User: The target is glycerophosphodiester phosphodiesterase from Acinetobacter.

Target sequence: MFSGRLQLIQLYDEQSARPADYVAKQISTTYGDMATAQGLKEVASYANGVGPWKVYVFKDASMTETTSFVKDAHQVGLKVHPYTFRPENNFLAESLKCSSKADERCESGSIKEIQLYFKAGVDGVFTDDPAIGRKAVQSYLNTTAP

Starting minibinder: MLSKEELEIFKKMVKELAELLGKEPEIYPHEITMITPEIDFVVFWVEWTSPDGKERRLLPVAFSPKTGTLYLLLH

Co-folded model of the target and the binder:
Amino acid sequence: MFSGRLQLIQLYDEQSARPADYVAKQISTTYGDMATAQGLKEVASYANGVGPWKVYVFKDASMTETTSFVKDAHQVGLKVHPYTFRPENNFLAESLKCSSKADERCESGSIKEIQLYFKAGVDGVFTDDPAIGRKAVQSYLNTTAP
Amino acid sequence: MLSKEELEIFKKMVKELAELLGKEPEIYPHEITMITPEIDFVVFWVEWTSPDGKERRLLPVAFSPKTGTLYLLLH
Repeated sequence: MFSGRLQLIQLYDEQSARPADYVAKQISTTYGDMATAQGLKEVASYANGVGPWKVYVFKDASMTETTSFVKDAHQVGLKVHPYTFRPENNFLAESLKCSSKADERCESGSIKEIQLYFKAGVDGVFTDDPAIGRKAVQSYLNTTAP
Repeated sequence: MLSKEELEIFKKMVKELAELLGKEPEIYPHEITMITPEIDFVVFWVEWTSPDGKERRLLPVAFSPKTGTLYLLLH
């Protein structure tokens, strides 16, 4: 038995999708249902955090206005770690791309994206590029020093 | 990248999980890292077979070598 060092993170896929075991059990609950304030309270009964697809955090791709997801998760004691941050232009909002070349890495855009998510209150991020991720976190901490 | 010592800690925790699950899991590297302000967590894929033997799952697992914390990422 684990000595209390096991933590659970509930991942959230697209809002209309259902967790795999719910599909198998023919339970109609979706990730969107689980993302409501009440849904998050129920997740908090068994998990220590949530890992949402990153689109749950902001209302749209401009990343100027947050949804209530992070606030509601924190209200019930859940940490928030969105996924997946990838540095290639194809994965960045149009305003953050370095170029139209989909497969090229855009370090500056990826750093800014991750900083915006931390500014929105997330507790961490899942990234394909840990070096860029660490740079983004350090840059964020440097700008938010109390 | 885990040091040799950190990797041995991780392997021990996976063996404890295997004892709970009733079968030693297969472990695969993951391309993803979970980054927090304090530390990074290395993510692995763990292939797990249900107790009744009817389901096989790839479960992502995040590990903190600094704290010895293992996160099961529920999908």

All structures and binding outcomes here are predictions, with no experiment behind them.

The first mutant combines D40G and Y71F. Binder D40, on strand 3, forms a salt bridge with target R134, and Y71, on strand 6, lies against target Q7 and I9. Which binds more strongly, mutant or start?

Advisor: The start is predicted to bind more strongly and remains the running best. The mutant cannot be placed reliably on the target. Glycine cannot form the salt bridge, a plausible cause, though this pair does not separate the edits.

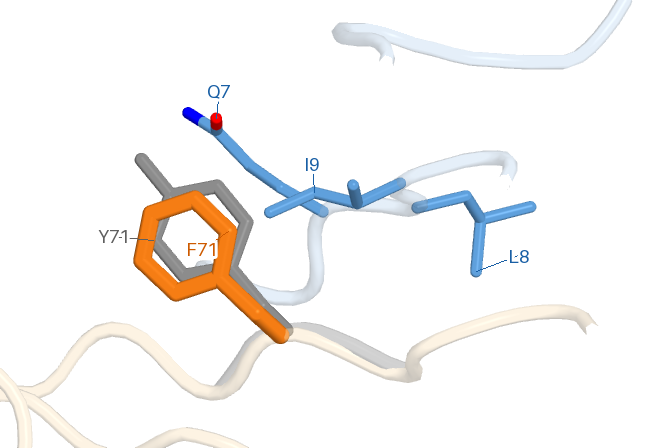
Y71F beside target Q7, L8 and I9, with the old side chain gray, the new one orange and target residues blue. In every panel, a dashed line is a polar contact in that particular model; the discussion ignores those that don't recur across predictions.

User: Binder loop residue E31 grazes target T127 and D128, while M34, on strand 2, rests on target I9, H81 and F126. Is the effect of E31I with M34R on affinity positive, negative or null?

Advisor: Negative, by prediction, and no trustworthy binding arrangement emerges. Arginine probably pays a price for bringing charge into a largely hydrophobic patch, but E31I may contribute.

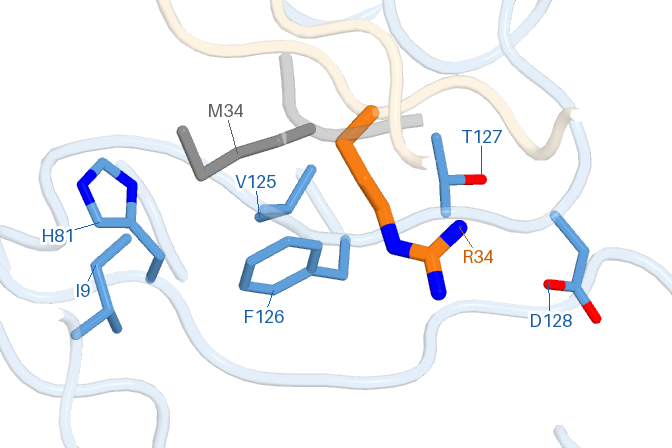
M34R with target I9, H81 and F126.

User: Does Y71F alone, at the position against target Q7 and I9, weaken or strengthen the binder's grip?

Advisor: It strengthens the predicted grip, and this mutant becomes the running best. F71 keeps both contacts, and binder M13 gains one with target F2. The hydroxyl seems dispensable, although the local contacts do not explain the gain. This also points to D40G as the earlier liability.

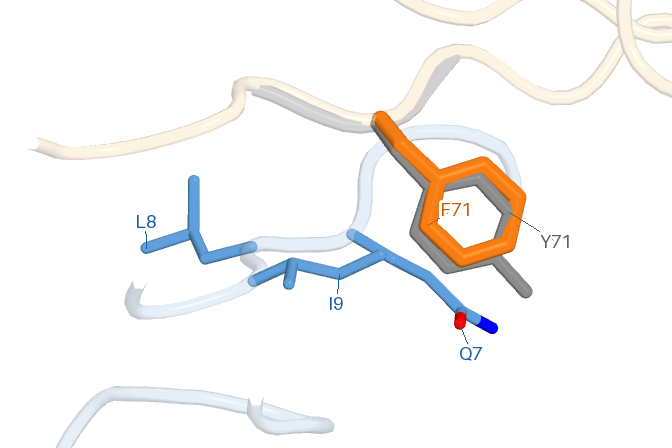
Y71F with target Q7, L8 and I9.

User: Binder I35, on strand 2, pairs its backbone with target V125 and nestles among T127, P130, G133 and R134. How does I35Y rank against the running best?

Advisor: The running best is predicted to bind far more strongly. The mutant has no reliable placement, so I infer that tyrosine's ring is too bulky for this space between a target strand and helix.

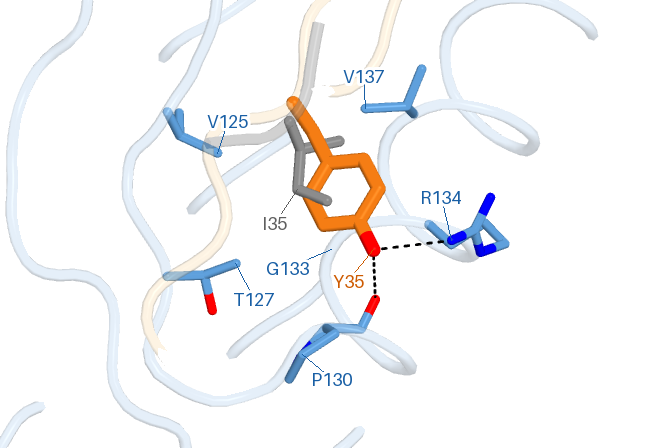
I35Y amid target V125, T127, P130, G133 and R134.

User: The backbone of binder T36, on strand 2, hydrogen-bonds to target R134. Binder L74, on strand 6, touches target L8, Q10 and Y46, with backbone bonds to I9, Q10 and L11. What effect do T36Y and L74I have on affinity?

Advisor: The computed effect is negative. Y36 adds contacts with target H81, D123 and G124, including a hydrogen bond to H81. I74 keeps its backbone bonds but loses target L8 and Y46. That lost packing may outweigh what tyrosine adds.

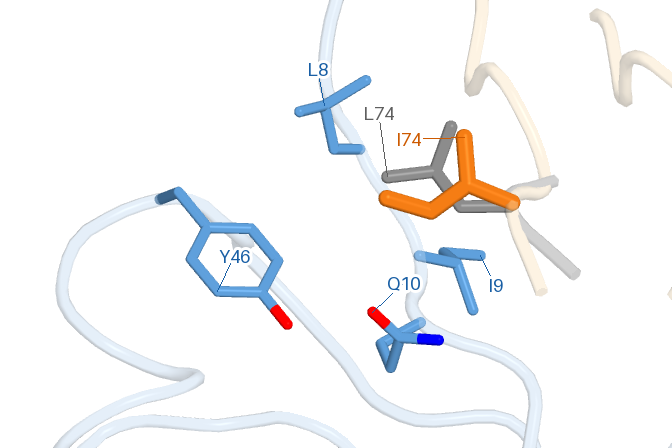
L74I near target L8, Q10 and Y46.

User: Binder E31 only brushes target T127 and D128, as I39, on strand 3, does target R134. Do E31W and I39M loosen or tighten the grip?

Advisor: Neither: the modelled grip is essentially unchanged, and the edits are not kept. W31 stays at the margin, where its ring presumably finds little to cover. M39 makes a backbone hydrogen bond to target R134 without evident benefit.

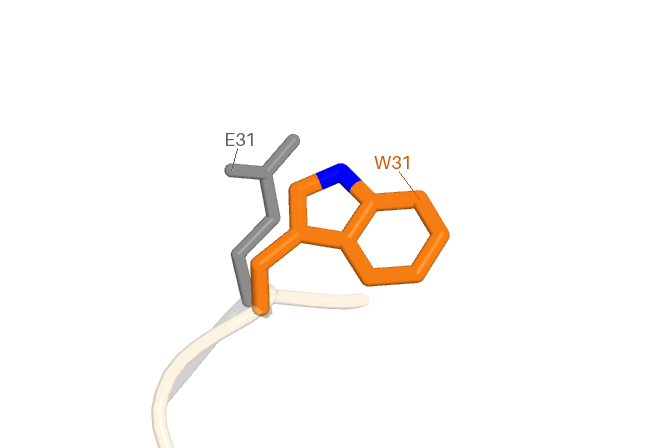
E31W, with no target residue near enough to draw.

User: Binder L17, on helix 1, skims target F2, and D40 bridges to target R134. Which binds more strongly, the L17I and D40Y mutant or the running best?

Advisor: The running best, by a wide predicted margin. No dependable complex emerges for the mutant. As with D40G, losing the negative charge opposite arginine is a likely cause, though L17I could also disturb the helix.

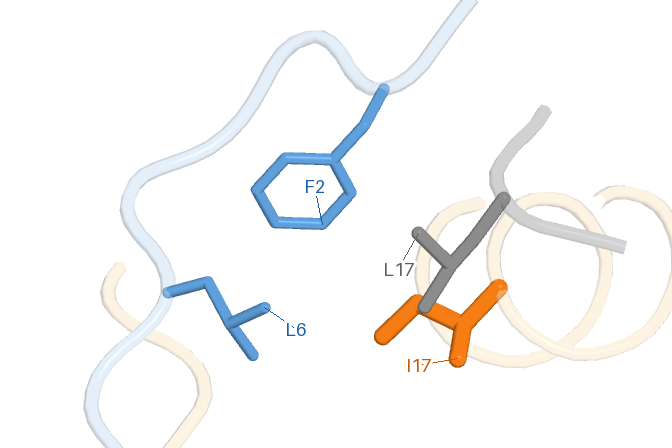
L17I near target F2 and L6.

User: Binder L20, on helix 1, has no lasting target contact in the running best, and M34 meets target I9, H81 and F126. Is L20S with M34I positive, negative or null for affinity?

Advisor: Strongly positive in the predictions, so both edits join the running best. S20 stays off the target, and I34 keeps target H81 and F126 but leaves I9. Binder L17 gains target L6, while binder P37 gains target V137 and loses its backbone bond to R134. Beta-branched isoleucine may steady the strand, and serine may let the helix settle differently, but neither edit is isolated.

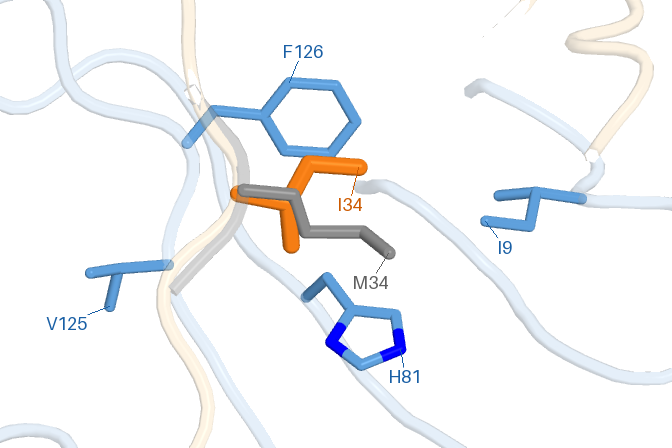
M34I with target I9, H81, V125 and F126.

User: Binder I34 now sits on target H81 and F126. Binder L72, on strand 6, touches target L8 and pairs its backbone with Q7 and I9. Do I34H and L72I weaken or strengthen the grip?

Advisor: They are expected to weaken it greatly. H34 adds a hydrogen bond to target H81, and I72 adds target L6, yet binder I32 loses target D128 and binder T69 loses target Q7. Burying polar histidine may be costly, but the contacts do not fully explain so large a drop.

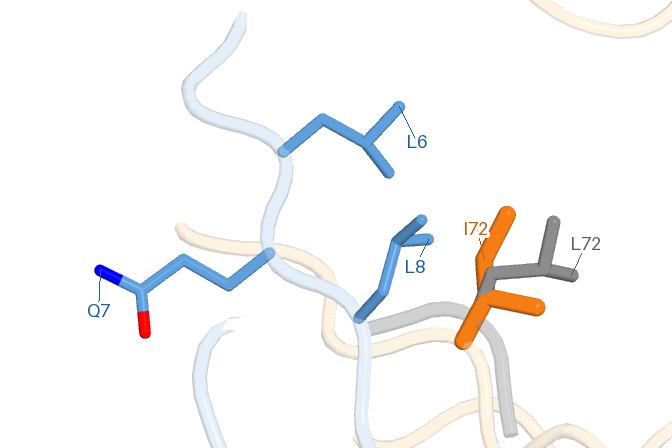
L72I beside target L6, Q7 and L8.

User: Binder E16, on helix 1, leans on target F2. Where does E16Q rank against the running best?

Advisor: They look equivalent in the predictions, so E16 stays. Q16 holds target F2 and adds a hydrogen bond to S3. Glutamine has nearly glutamate's shape, suggesting that this contact does not need the negative charge.

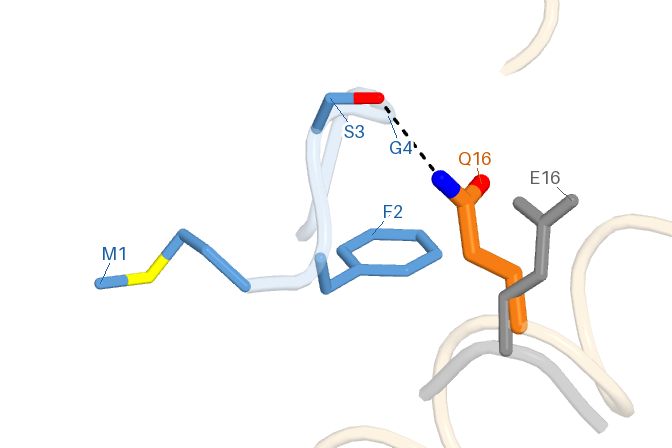
E16Q with target M1, F2, S3 and G4.

User: Binder I35 pairs with target V125 and contacts T127, P130, G133, R134 and V137, while binder I39 hardly reaches target R134. What is the effect of I35V with I39E on affinity?

Advisor: Positive, as computed, and both edits carry forward. V35 keeps everything except target V137, and E39 remains at the fringe of target R134. Binder T36 gains target G124, while binder P37 loses target L141. Valine may fit the tight space more easily, and glutamate may attract arginine from a distance; their shares are unknown.

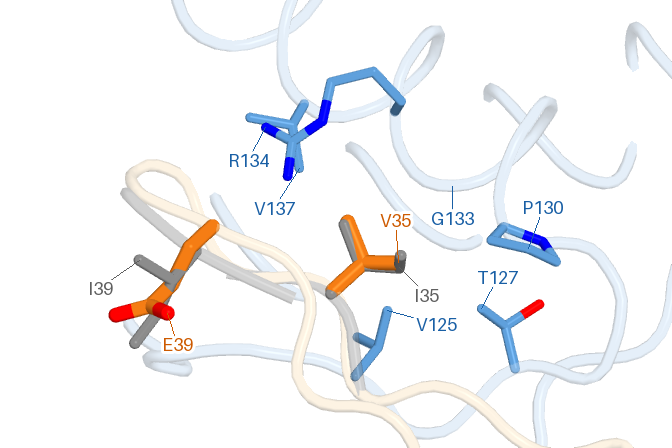
I35V and I39E with target V125, T127, P130, R134 and V137.

User: Binder loop residue H30 makes no consistent target contact, and H75, at the chain's end, rests on target L11. Do H30S and H75N loosen or tighten the grip?

Advisor: They loosen the predicted grip. S30 remains unengaged, and N75 only grazes target L11 and its surroundings. Binder M13 gains target G4, but binder V35 loses target T127, and binder R57 loses its salt bridge to target D21. Asparagine may cover leucine less well than a ring does, though H30S could also matter.

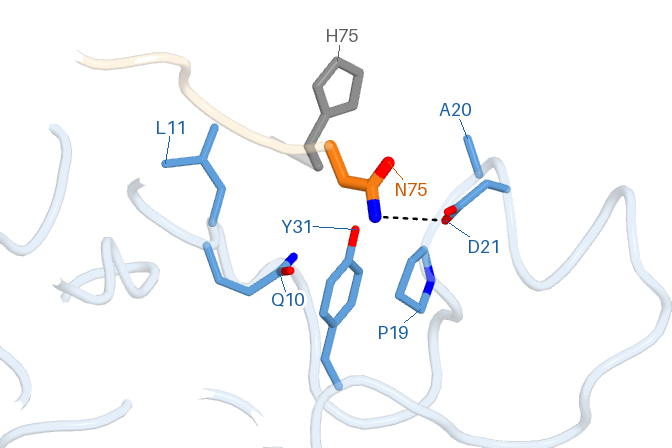
H75N near target Q10, L11, P19, A20 and Y31.

User: Binder E31 still lies at the edge of target T127 and D128. Which binds more strongly, E31R or the running best?

Advisor: Neither, by prediction, so E31 stays. R31 is just as peripheral and forms no salt bridge with target D128. Binder E39 gains a backbone bond to target R134, while binder R57 and L74 lose target D21 and Y46, respectively. Position 31 seems too remote for charge to matter much.

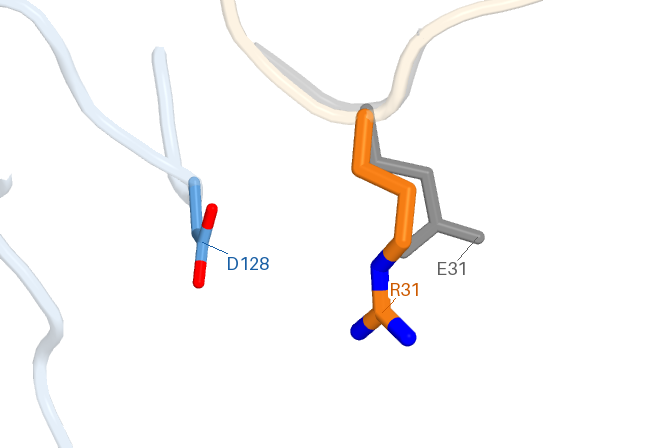
E31R near target D128.

User: On binder strand 6, L70 touches target F2 and pairs its backbone with R5 and Q7, while L73 lies on target I9, L11 and F126. Is the effect of L70F with L73F positive, negative or null?

Advisor: Strongly negative for predicted affinity. F70 keeps its backbone bonds but trades target F2 for L6, and F73 keeps its partners. Binder L17 and L72 lose target L6, and binder R57 loses target D21. Either larger ring may crowd its neighbours out of place.

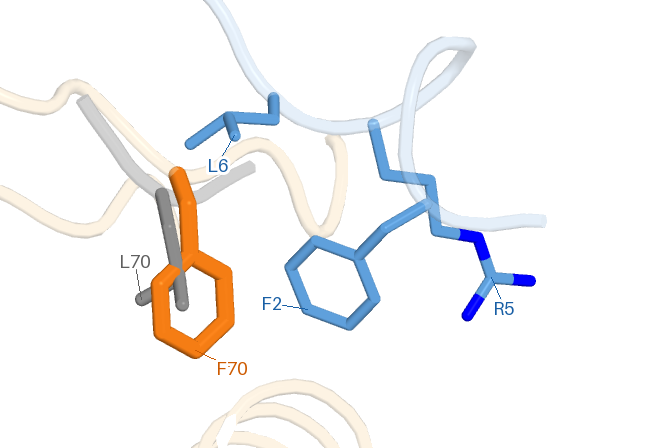
L70F with target F2, R5 and L6.

User: Binder E16 and L70 both touch target F2. Do E16K and L70K weaken or strengthen the grip?

Advisor: They sharply weaken the modelled grip. K16 has no stable contact, and K70 shifts to target L6, losing F2 and the backbone bond to R5. Binder L17, I32 and V35 lose target F2, D128 and T127, respectively. The charged lysines probably disrupt the hydrophobic cluster around target F2.

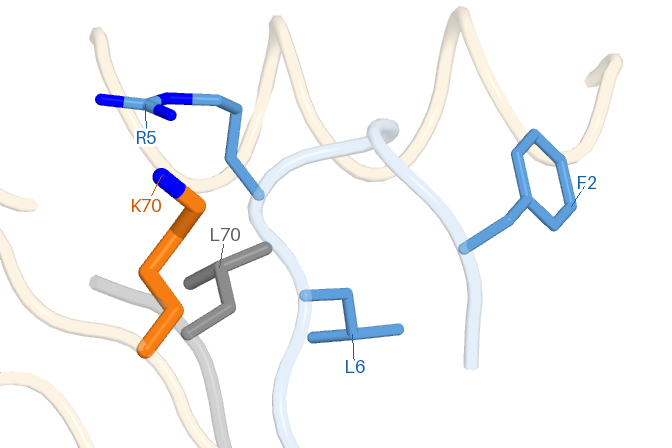
L70K with target F2, R5 and L6.

User: Binder T69, on strand 6, lies against target R5 and Q7, and its neighbour L70 against target F2. How does T69N with L70K rank?

Advisor: The running best is predicted to bind far more strongly. N69 disengages, and K70 again gives up target F2 and R5 for L6. Binder M13 and E16 lose target F2, and binder L17 loses target L6. The repeated pattern implicates L70K, although neither mutant isolates it.

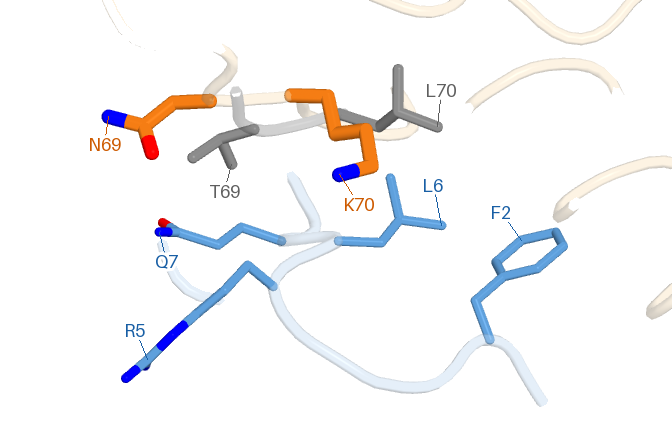
L70K and T69N beside target F2, R5, L6 and Q7.

User: E16N changes only binder E16, which rests on target F2. Is its effect on affinity positive, negative or null?

Advisor: Negative, in the predictions. N16 no longer holds target F2, and binder L17, R57 and T69 lose target F2, D21 and R5, respectively. Since glutamine is tolerated, asparagine's shorter reach is a likelier cause than the missing charge.

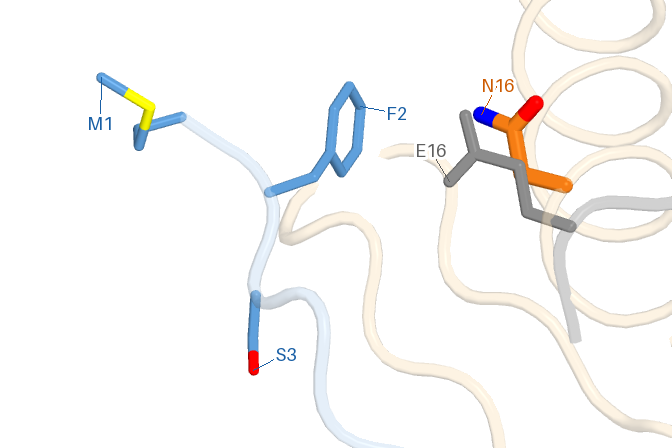
E16N near target M1, F2 and S3.

User: Which design is best overall, and what does this target want from a binder?

Advisor: The best carries L20S, M34I, I35V, I39E and Y71F, and is predicted to bind far more strongly than the start.

Its sequence: MLSKEELEIFKKMVKELAESLGKEPEIYPHEITIVTPEEDFVVFWVEWTSPDGKERRLLPVAFSPKTGTLFLLLH

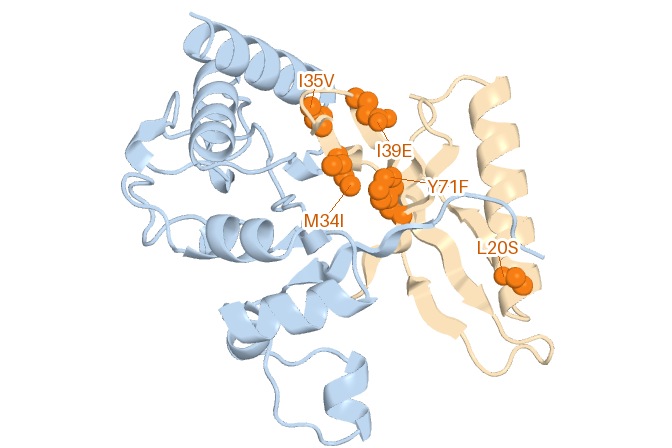
The whole final complex, with the target pale blue, the binder pale orange and side chains that differ from the start as orange spheres.

The predictions favor a binder that pairs backbones with two target strands: binder T33 and V35 with target T127 and V125, and binder L70, L72 and L74 along target R5 to L11. On these binder strands they favor compact, beta-branched hydrophobic residues at 34 and 35, phenylalanine at 71, and the original leucines at 70, 72, 73 and 74.

Around that core, they favor keeping binder D40 opposite target R134, binder H75 on target L11, and binder M13, L17 and a glutamate or glutamine at 16 around target F2. Binder position 31 tolerates very different side chains.

They disfavor a bulky ring at 35, a shortened side chain at 16 and loss of the acid at 40. Paired edits also suggest avoiding polar or charged residues at 34, lysine at 70, and larger or differently branched replacements for the strand 6 leucines.